# Designing a minibinder against a CMP/dCMP-type deaminase domain

How can a small protein cover oily side chains when charged ones lie all around them? Burying a nonpolar surface is favorable, but taking water from a charged group is costly unless a partner replaces it. That is the problem at this site on the CMP/dCMP-type deaminase domain-containing protein from Candidatus Macondimonas diazotrophica, where tryptophans and methionine sit among arginines and lysines. All structures and binding effects here are computed, not measured.

Target sequence: MGAKVDKWTLRFLSMAQSVARWSKDPSTRVGAVLVSPDRRIVIPGYNGLPRGIEDSTDRLLNREWKLRTILHAEHNAILTARQDVSGWTMYVTHHPCSNCAAVMVQSGIGAVHYIRDDAFEDKWRCSLETAGILFKEAGVHVEGHRLWMG

Starting binder, 66 residues: QNPLDAEFEEAENKMERLLKESGLPVEKYSGGFQIRLPVDVDSMPDEEAWDKLFEKIKDTYEEALQ

A model of the two together, with the target as the first chain:
């Protein structure tokens, strides 16, 4: 057996996958759970329009409008926490974009675990490479996982 | 209130109800949940018990979508 994914990482990534199903995004549904160091606080987030904003199918299919207004799962989880999240761990279904990486670094997130998705990562390569630079410079632990080992 | 906001808020309220009704050692906390253990974390049962707890939490999240 090769390198083994930690049981807690598997549990939280699986939960992030369930959270992603709450998203109404027609193209990419992203889910995240933000977890305290003692694992007793778990805060979900999924990508979607802000509260108070109509998220009709027509708006979500209007790519330009959606991209200007949609909040990412990671950002929503951090905003929902409403407290200092320094040292917390983010578990997310996809590699974070550069903007979310900046927010996580500024918030003091200590670690990020994500599920690898080759097509997604190829499509967004530039943003994800920038995110990697931010995480490396800030000393954030980042680890991508493949969950097919059944 | 915007019907889409009401849908999101309703799902959060449904999650809170389902977690309370499940008998799981969890409770809502700032838009998420906190795992409440009877004594301390070190007394938590083995890996199988943790797996069962997390499967129930996942089932509760997915049930709340319905």
């Amino acid at each position: 057996m090769g390198a083994k994914v930690d049981k807690w990482t598997l549990r939280f990534l699986s939960m992030a996958q369930s959270v992603a199903r709450w998203s109404k995004d027609p193209s990419t549904r992203v889910g995240a759970v933000l977890v305290s160091p003692d694992r007793r606080i778990v805060i979900p987030g999924y990508n979607g329009l802000p509260r108070g904003i109509e998220d009709s199918t027509d708006r979500l299919l209007n790519r330009e409008w959606k991209l200007r207004t949609i909040l990412h799962a990671e950002h929503n989880a951090i905003l929902t926490a409403r407290q200092d999240v320094s040292g917390w761990t983010m578990y997310v279904t996809h590699h974070p974009c550069s903007n979310c990486a900046a927010v996580m670094v500024q918030s003091g997130i200590g670690a990020v675990h994500y599920i690898r998705d080759d097509a997604f990562e190829d499509k967004w390569r530039c943003s994800l490479e920038t995110a990697g630079i931010l995480f490396k410079e800030a000393g954030v632990h980042v680890e991508g996982h493949r969950l097919w080992m059944g | 209130q915007n019907p889409l906001d009401a849908e999101f808020e309703e799902a959060e309220n449904k999650m809170e109800r389902l977690l309370k009704e499940s008998g799981l050692p969890v409770e809502k906390y700032s838009g998420g949940f906190q795992i409440r253990l009877p004594v301390d974390v070190d007394s938590m049962p083995d890996e199988e018990a943790w797996d069962k707890l997390f499967e129930k939490i996942k089932d509760t999240y997915e049930e709340a979508l319905q």

Each round alters the parent sequence, meaning the best design so far, and is compared with it. Changed residues always belong to the binder, and the residues they touch belong to the target.

## The binder's helices and loops

Problem 1. Leu65, near the end of the binder's second helix, packs against target Arg21 and Trp22. What does Leu65→Thr do?

Solution. Predicted binding is reduced, and the parent sequence stays. The variant has no reliable modelled pose, so its contacts are unknown. Threonine is shorter, more polar and less suited to helices, so it may cover Trp22 poorly.

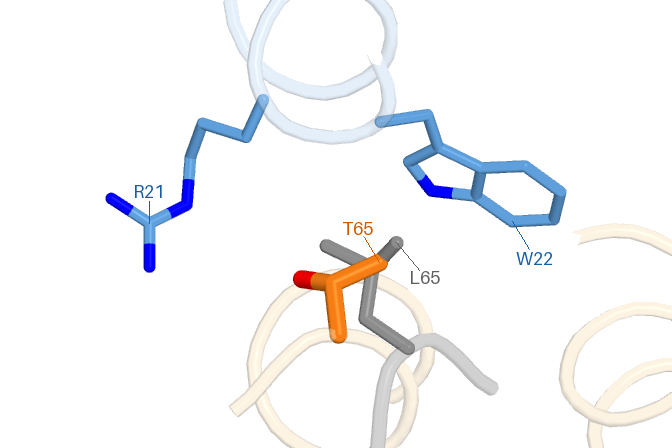
Leu65→Thr beside target Arg21 and Trp22, with the old side chain gray, the new one orange and target residues blue. Here and below, any dashes link polar atoms that lie close in one sampled model; the text follows the consensus of the predictions, so the two can differ.

Problem 2. Leu4, in the first helix, touches target Asp55, while Trp50, in the second, lies against Trp8 and Arg11. What follows from Leu4→His with Trp50→Ser?

Solution. Predicted binding is essentially unchanged, and neither change is kept. His4 rests on Gly52, Ile53 and Glu54, and Ser50 hydrogen-bonds to Arg11. Binder Gln1 gains contacts, while binder Glu47 loses its bonds to Arg11. These gains and losses may cancel.

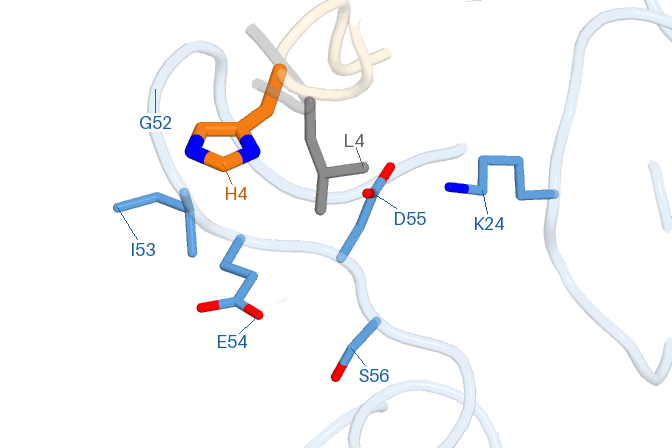
Leu4→His near target Gly52, Ile53, Glu54 and Asp55.

Problem 3. Leu24 and Val39 sit in loops, and neither touches the target consistently. How does the binder respond to Leu24→Ile with Val39→Pro?

Solution. The modelled interaction gets stronger, and both changes enter the parent sequence. Ile24 still has no steady contact, but the backbone of Pro39 hydrogen-bonds to target Arg40. Proline may stiffen the loop in a useful shape, though this round cannot credit either change alone.

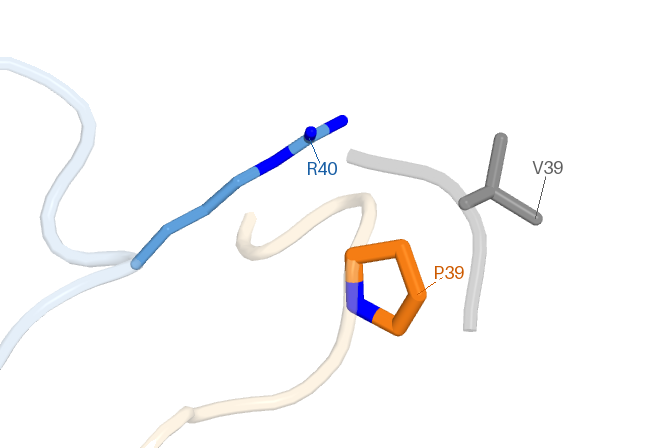
Val39→Pro near target Arg40, with the old binder laid onto the new pose.

Problem 4. Phe54, in the second helix, packs against target Trp8, Arg11 and Phe12. What is the effect of adding a hydroxyl through Phe54→Tyr?

Solution. Predicted binding is greatly reduced, so Phe54 stays. Tyr54 touches Arg11 and Met15 but leaves Trp8 and Phe12. Binder Leu37 also loses Phe12 and Val42, and new polar contacts elsewhere do not compensate. The hydroxyl probably fits badly in this largely nonpolar pocket.

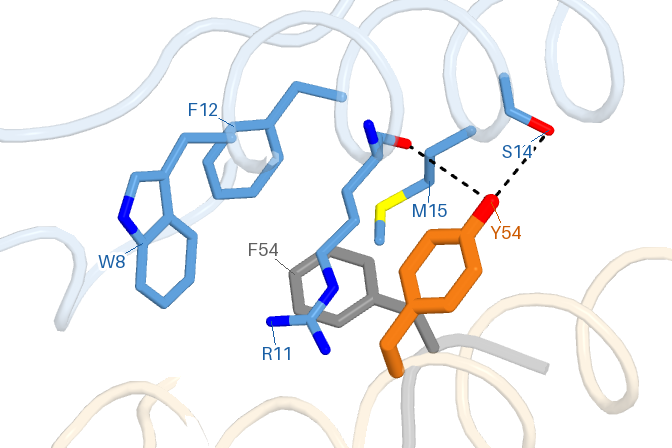
Phe54→Tyr among target Trp8, Arg11, Phe12 and Met15.

Problem 5. Glu47, early in the second helix, touches target Lys7 and holds Arg11 through a salt bridge and a backbone hydrogen bond. What happens when Glu47→Lys reverses its charge?

Solution. The modelled interaction gets weaker, and the change is dropped. Lys47 loses the bonds to Arg11 and places its positive charge near Lys7. Trading attraction for repulsion is the likely cost.

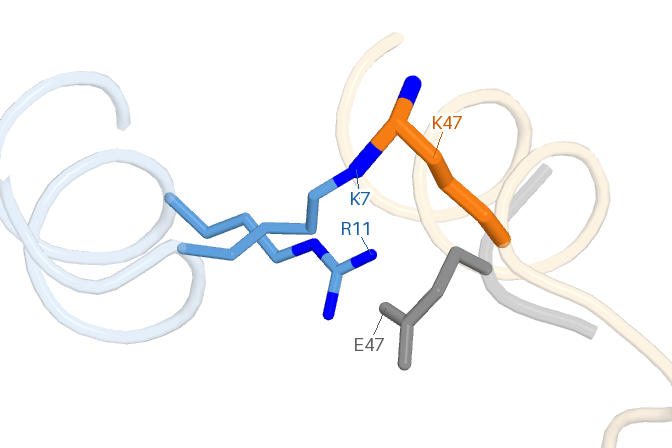
Glu47→Lys beside target Lys7 and Arg11.

## Around target Trp22

Problem 6. Tyr61, in the second helix, packs against target Ser18, Val19, Trp22 and Pro44, and its backbone hydrogen-bonds to Trp22. What comes of removing its hydroxyl through Tyr61→Phe?

Solution. Predicted binding is improved, and Phe61 joins the parent sequence. It keeps those contacts and adds Met15, while binder Glu7 gains a salt bridge to target Lys24. A plain ring likely fills this hollow without the cost of burying a polar group.

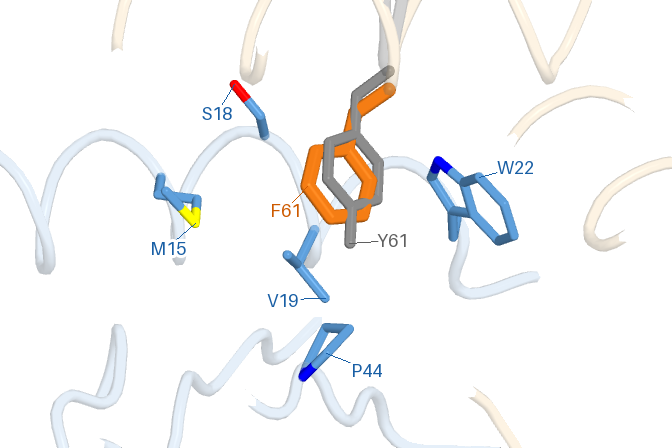
Tyr61→Phe among target Met15, Ser18, Val19, Trp22 and Pro44.

Problem 7. Ala11, in the first helix, rests against target Trp22. How does Ala11→Tyr fare?

Solution. The modelled interaction gets much weaker, and alanine stays. Tyr11 packs on Trp22 and hydrogen-bonds to it, but binder Phe61 loses its bond to Trp22 and its contact with Pro44. Binder Ala64 also leaves Trp22. The large ring seems to crowd out its neighbors.

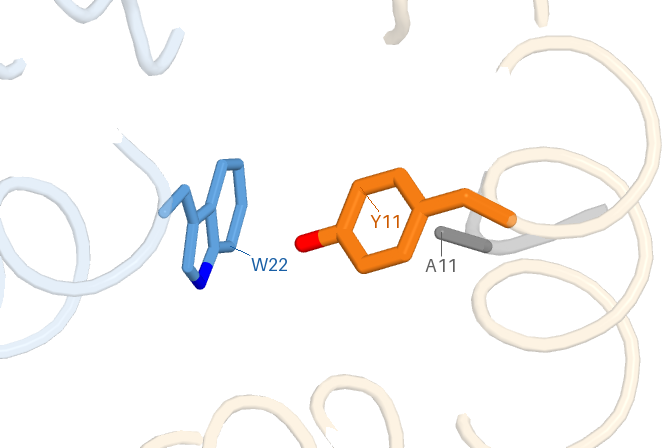
Ala11→Tyr against target Trp22.

Problem 8. Pro39 now packs on target Arg40, and Phe61 touches Met15, Ser18, Val19, Trp22 and Pro44. What do Pro39→Ala and Phe61→Met do together?

Solution. Predicted binding is reduced, and both are set aside. Ala39 still touches Arg40. Met61 keeps Met15, Val19 and the backbone bond but no longer packs on Ser18, Trp22 or Pro44. Losing the ring may be responsible, though a looser loop could contribute.

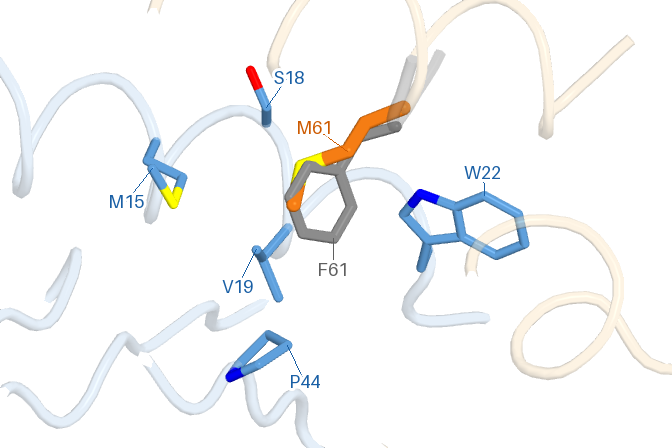
Phe61→Met among target Met15, Ser18, Val19, Trp22 and Pro44.

Problem 9. With Phe61 again spanning the hollow from target Met15 to Pro44, what does Phe61→Ile do alone?

Solution. This gives a weaker modelled interaction, so Phe61 remains. Ile61 keeps the backbone bond but packs only on Ser18 and Val19. Binder Glu62 gains contacts, while binder Glu7 loses its salt bridge. Nonpolar character alone appears insufficient without the reach of a flat ring.

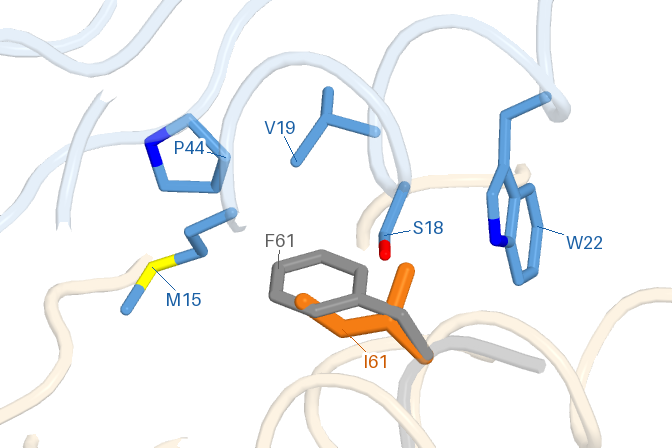
Phe61→Ile among target Met15, Ser18, Val19, Trp22 and Pro44.

## Along the target's first helix

Problem 10. Trp50 lies against target Trp8 and Arg11. What is the result of Trp50→Leu?

Solution. Predicted binding is improved, and Leu50 is carried forward. It touches the same residues, while binder Leu37, Val41 and Asp42 gain packing on target Arg40, Arg39 and Asp38, respectively. Some contacts go, including that of Leu37 with Phe12. A smaller side chain may let the loop settle closer, with leucine preserving the packing that serine lacked in round 2.

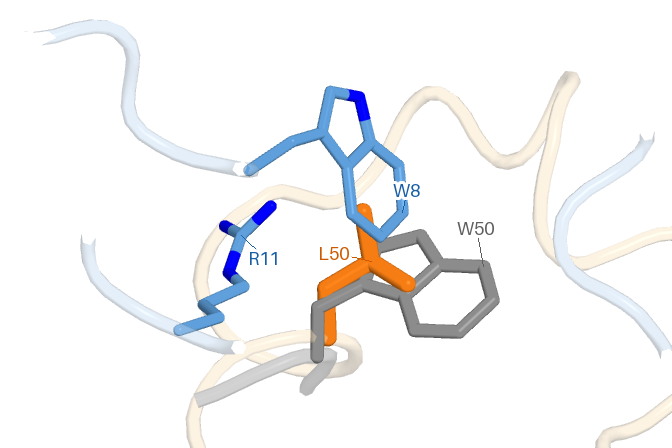
Trp50→Leu beside target Trp8 and Arg11.

Problem 11. Leu50 packs on target Trp8 and Arg11, and Lys58, farther along the same helix, touches Ser14. What about Leu50→Trp with Lys58→His?

Solution. The modelled interaction gets weaker, and the parent sequence stands. Trp50 touches the same partners, and His58 hydrogen-bonds to Ser18. Binder Leu37 regains Phe12 but loses its packing on Arg40, and binder Asp42 loses Asp38 and Arg39. This largely reverses round 10, which points to tryptophan and leaves histidine's own effect unknown.

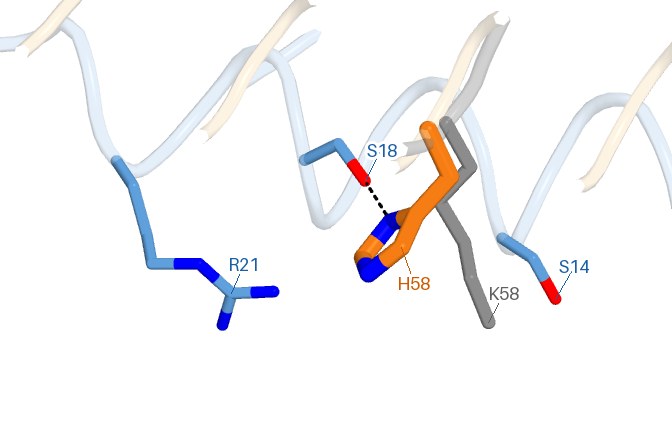
Lys58→His near target Ser14, Ser18 and Arg21.

## The binder's strands and flanking helices

Problem 12. Ile35, in the second strand, forms a backbone-to-backbone hydrogen bond with target Val42. What does Ile35→Arg do?

Solution. Predicted binding is sharply reduced, and the change is discarded. No dependable pose emerges, so any explanation is tentative. Branched, nonpolar isoleucine suits strands, and a long charged replacement may disturb the pairing or the binder's own fold.

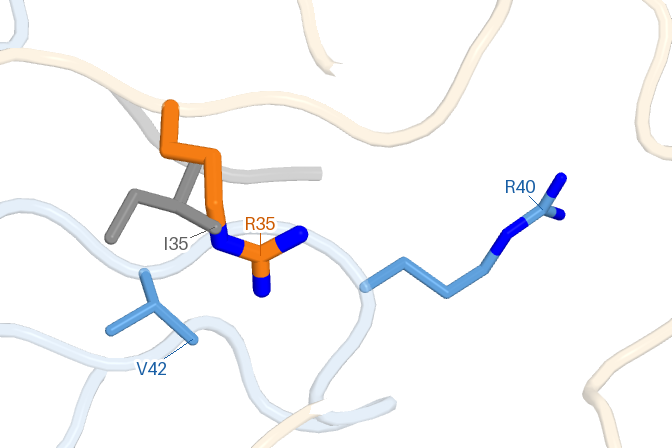
Ile35→Arg near target Arg40 and Val42.

Problem 13. Glu10, in the first helix, has no lasting target contact. Does the charge reversal Glu10→Arg matter?

Solution. Predicted binding is about the same, so Glu10 stays. Arg10 also makes no steady contact. Unlike position 47, this one probably faces water, where either charge is acceptable.

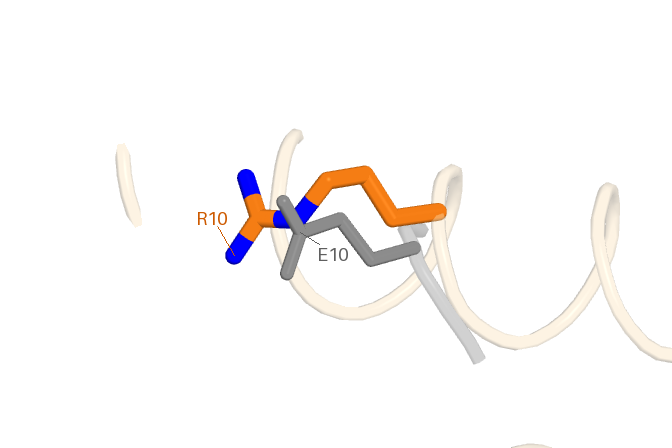
Glu10→Arg, with no target residue close enough to be drawn.

Problem 14. Ser22, in the first helix, has no steady contact, while Arg36, in the second strand, packs on target Ile41. What follows from Ser22→Arg with Arg36→Leu?

Solution. The modelled interaction holds level, and neither is adopted. Arg22 finds no steady partner, and Leu36 only grazes Arg40 and Ile41. Binder Gln34 trades hydrogen bonds to the Thr80 and Ala81 backbone for one to Gln83, among other shifts that may balance out.

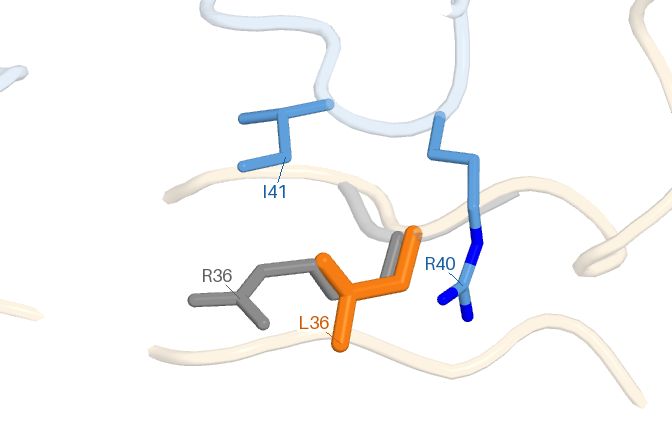
Arg36→Leu beside target Arg40 and Ile41.

Problem 15. Phe33, in the second strand, packs against target Trp22 and Pro44. How does Phe33→Met compare?

Solution. Predicted binding is reduced, so Phe33 is retained. Met33 keeps Pro44 but loses Trp22, and binder Phe61 slips off Ser18. The ring likely both covers Trp22 and helps position its neighbor.

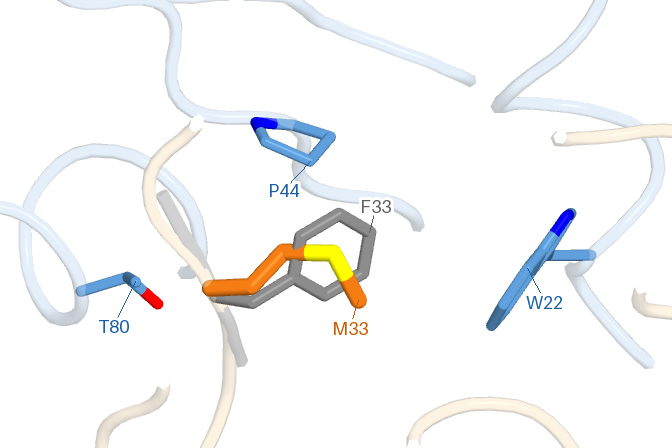
Phe33→Met near target Trp22, Pro44 and Thr80.

Problem 16. Tyr29, in the first strand, rests on target Arg82, and Arg36 on Ile41. What comes of Tyr29→Arg with Arg36→Leu?

Solution. Predicted binding is effectively unchanged, and the parent sequence is kept. Arg29 packs on Thr80, Leu36 again makes only glancing contact, and binder Gln34 switches partners as in round 14. This edge appears to accept several arrangements.

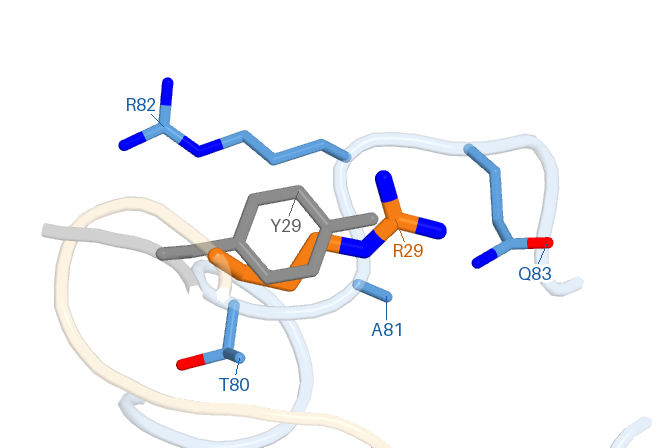
Tyr29→Arg near target Thr80, Ala81, Arg82 and Gln83.

Problem 17. Phe54 now touches target Trp8, Arg11, Phe12 and Met15. What is the effect of Phe54→Met?

Solution. The modelled interaction is about as strong as before, and Phe54 stays. Met54 loses Met15 but keeps the others, including Trp8 and Phe12, which tyrosine left. This pocket seems to need a fitting nonpolar side chain, with or without a ring.

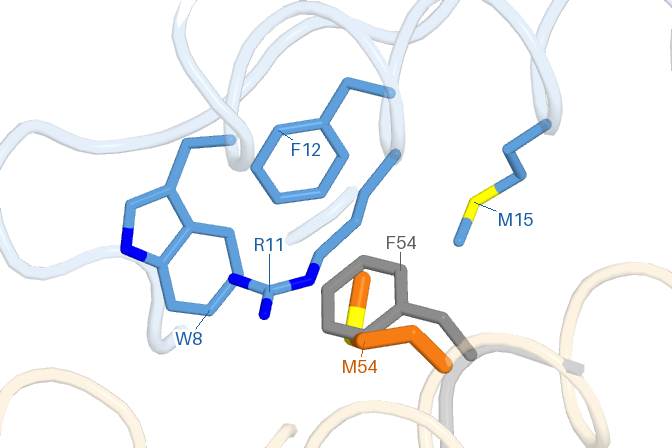
Phe54→Met among target Trp8, Arg11, Phe12 and Met15.

Problem 18. Lys58 lies against target Ser14. What does Lys58→Arg do?

Solution. Predicted binding is left much as it was, and Lys58 remains. Arg58 touches Ser14 and also Met15. Both side chains are long and positive, so they probably serve alike.

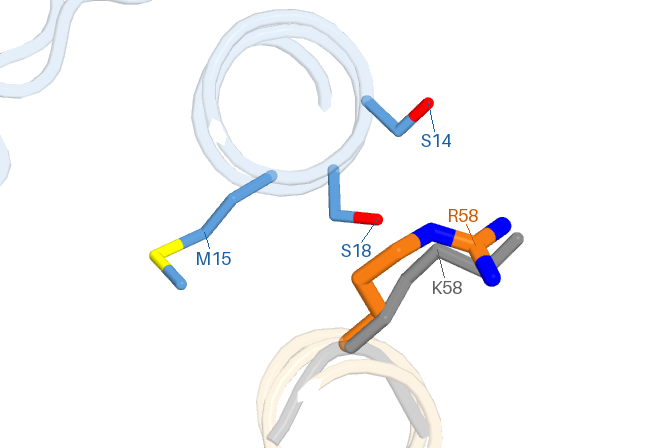
Lys58→Arg near target Ser14, Met15 and Ser18.

## The whole interface

The best design carries Leu24→Ile, Val39→Pro, Tyr61→Phe and Trp50→Leu. Its predicted binding is greatly improved over the start, and its interface is modelled with confidence.

Final sequence: QNPLDAEFEEAENKMERLLKESGIPVEKYSGGFQIRLPPDVDSMPDEEALDKLFEKIKDTFEEALQ

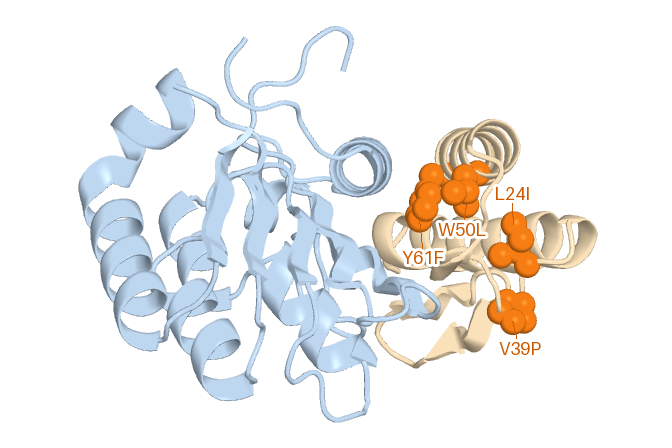
The final complex, with the target pale blue, the binder pale orange and side chains that differ from the start as orange spheres.

The predictions favor close nonpolar packing around target Trp22: phenylalanine at binder positions 33 and 61, leucine at 65 and a small residue at 11. Near target Trp8 and Phe12, they favor leucine over tryptophan at binder position 50, and phenylalanine or methionine at 54. They also favor an acidic residue at 47 facing target Arg11, and isoleucine at 35 in the strand that pairs with target Val42. Proline at 39 is supported only in combination with isoleucine at 24.

Binder positions 10, 22, 29 and 36 appear tolerant, and 58 accepts lysine or arginine. The models argue against tyrosine's hydroxyl at 54 or 61, bulk at 11, loss of the ring at 33 or 61, and positive charge at 35 or 47.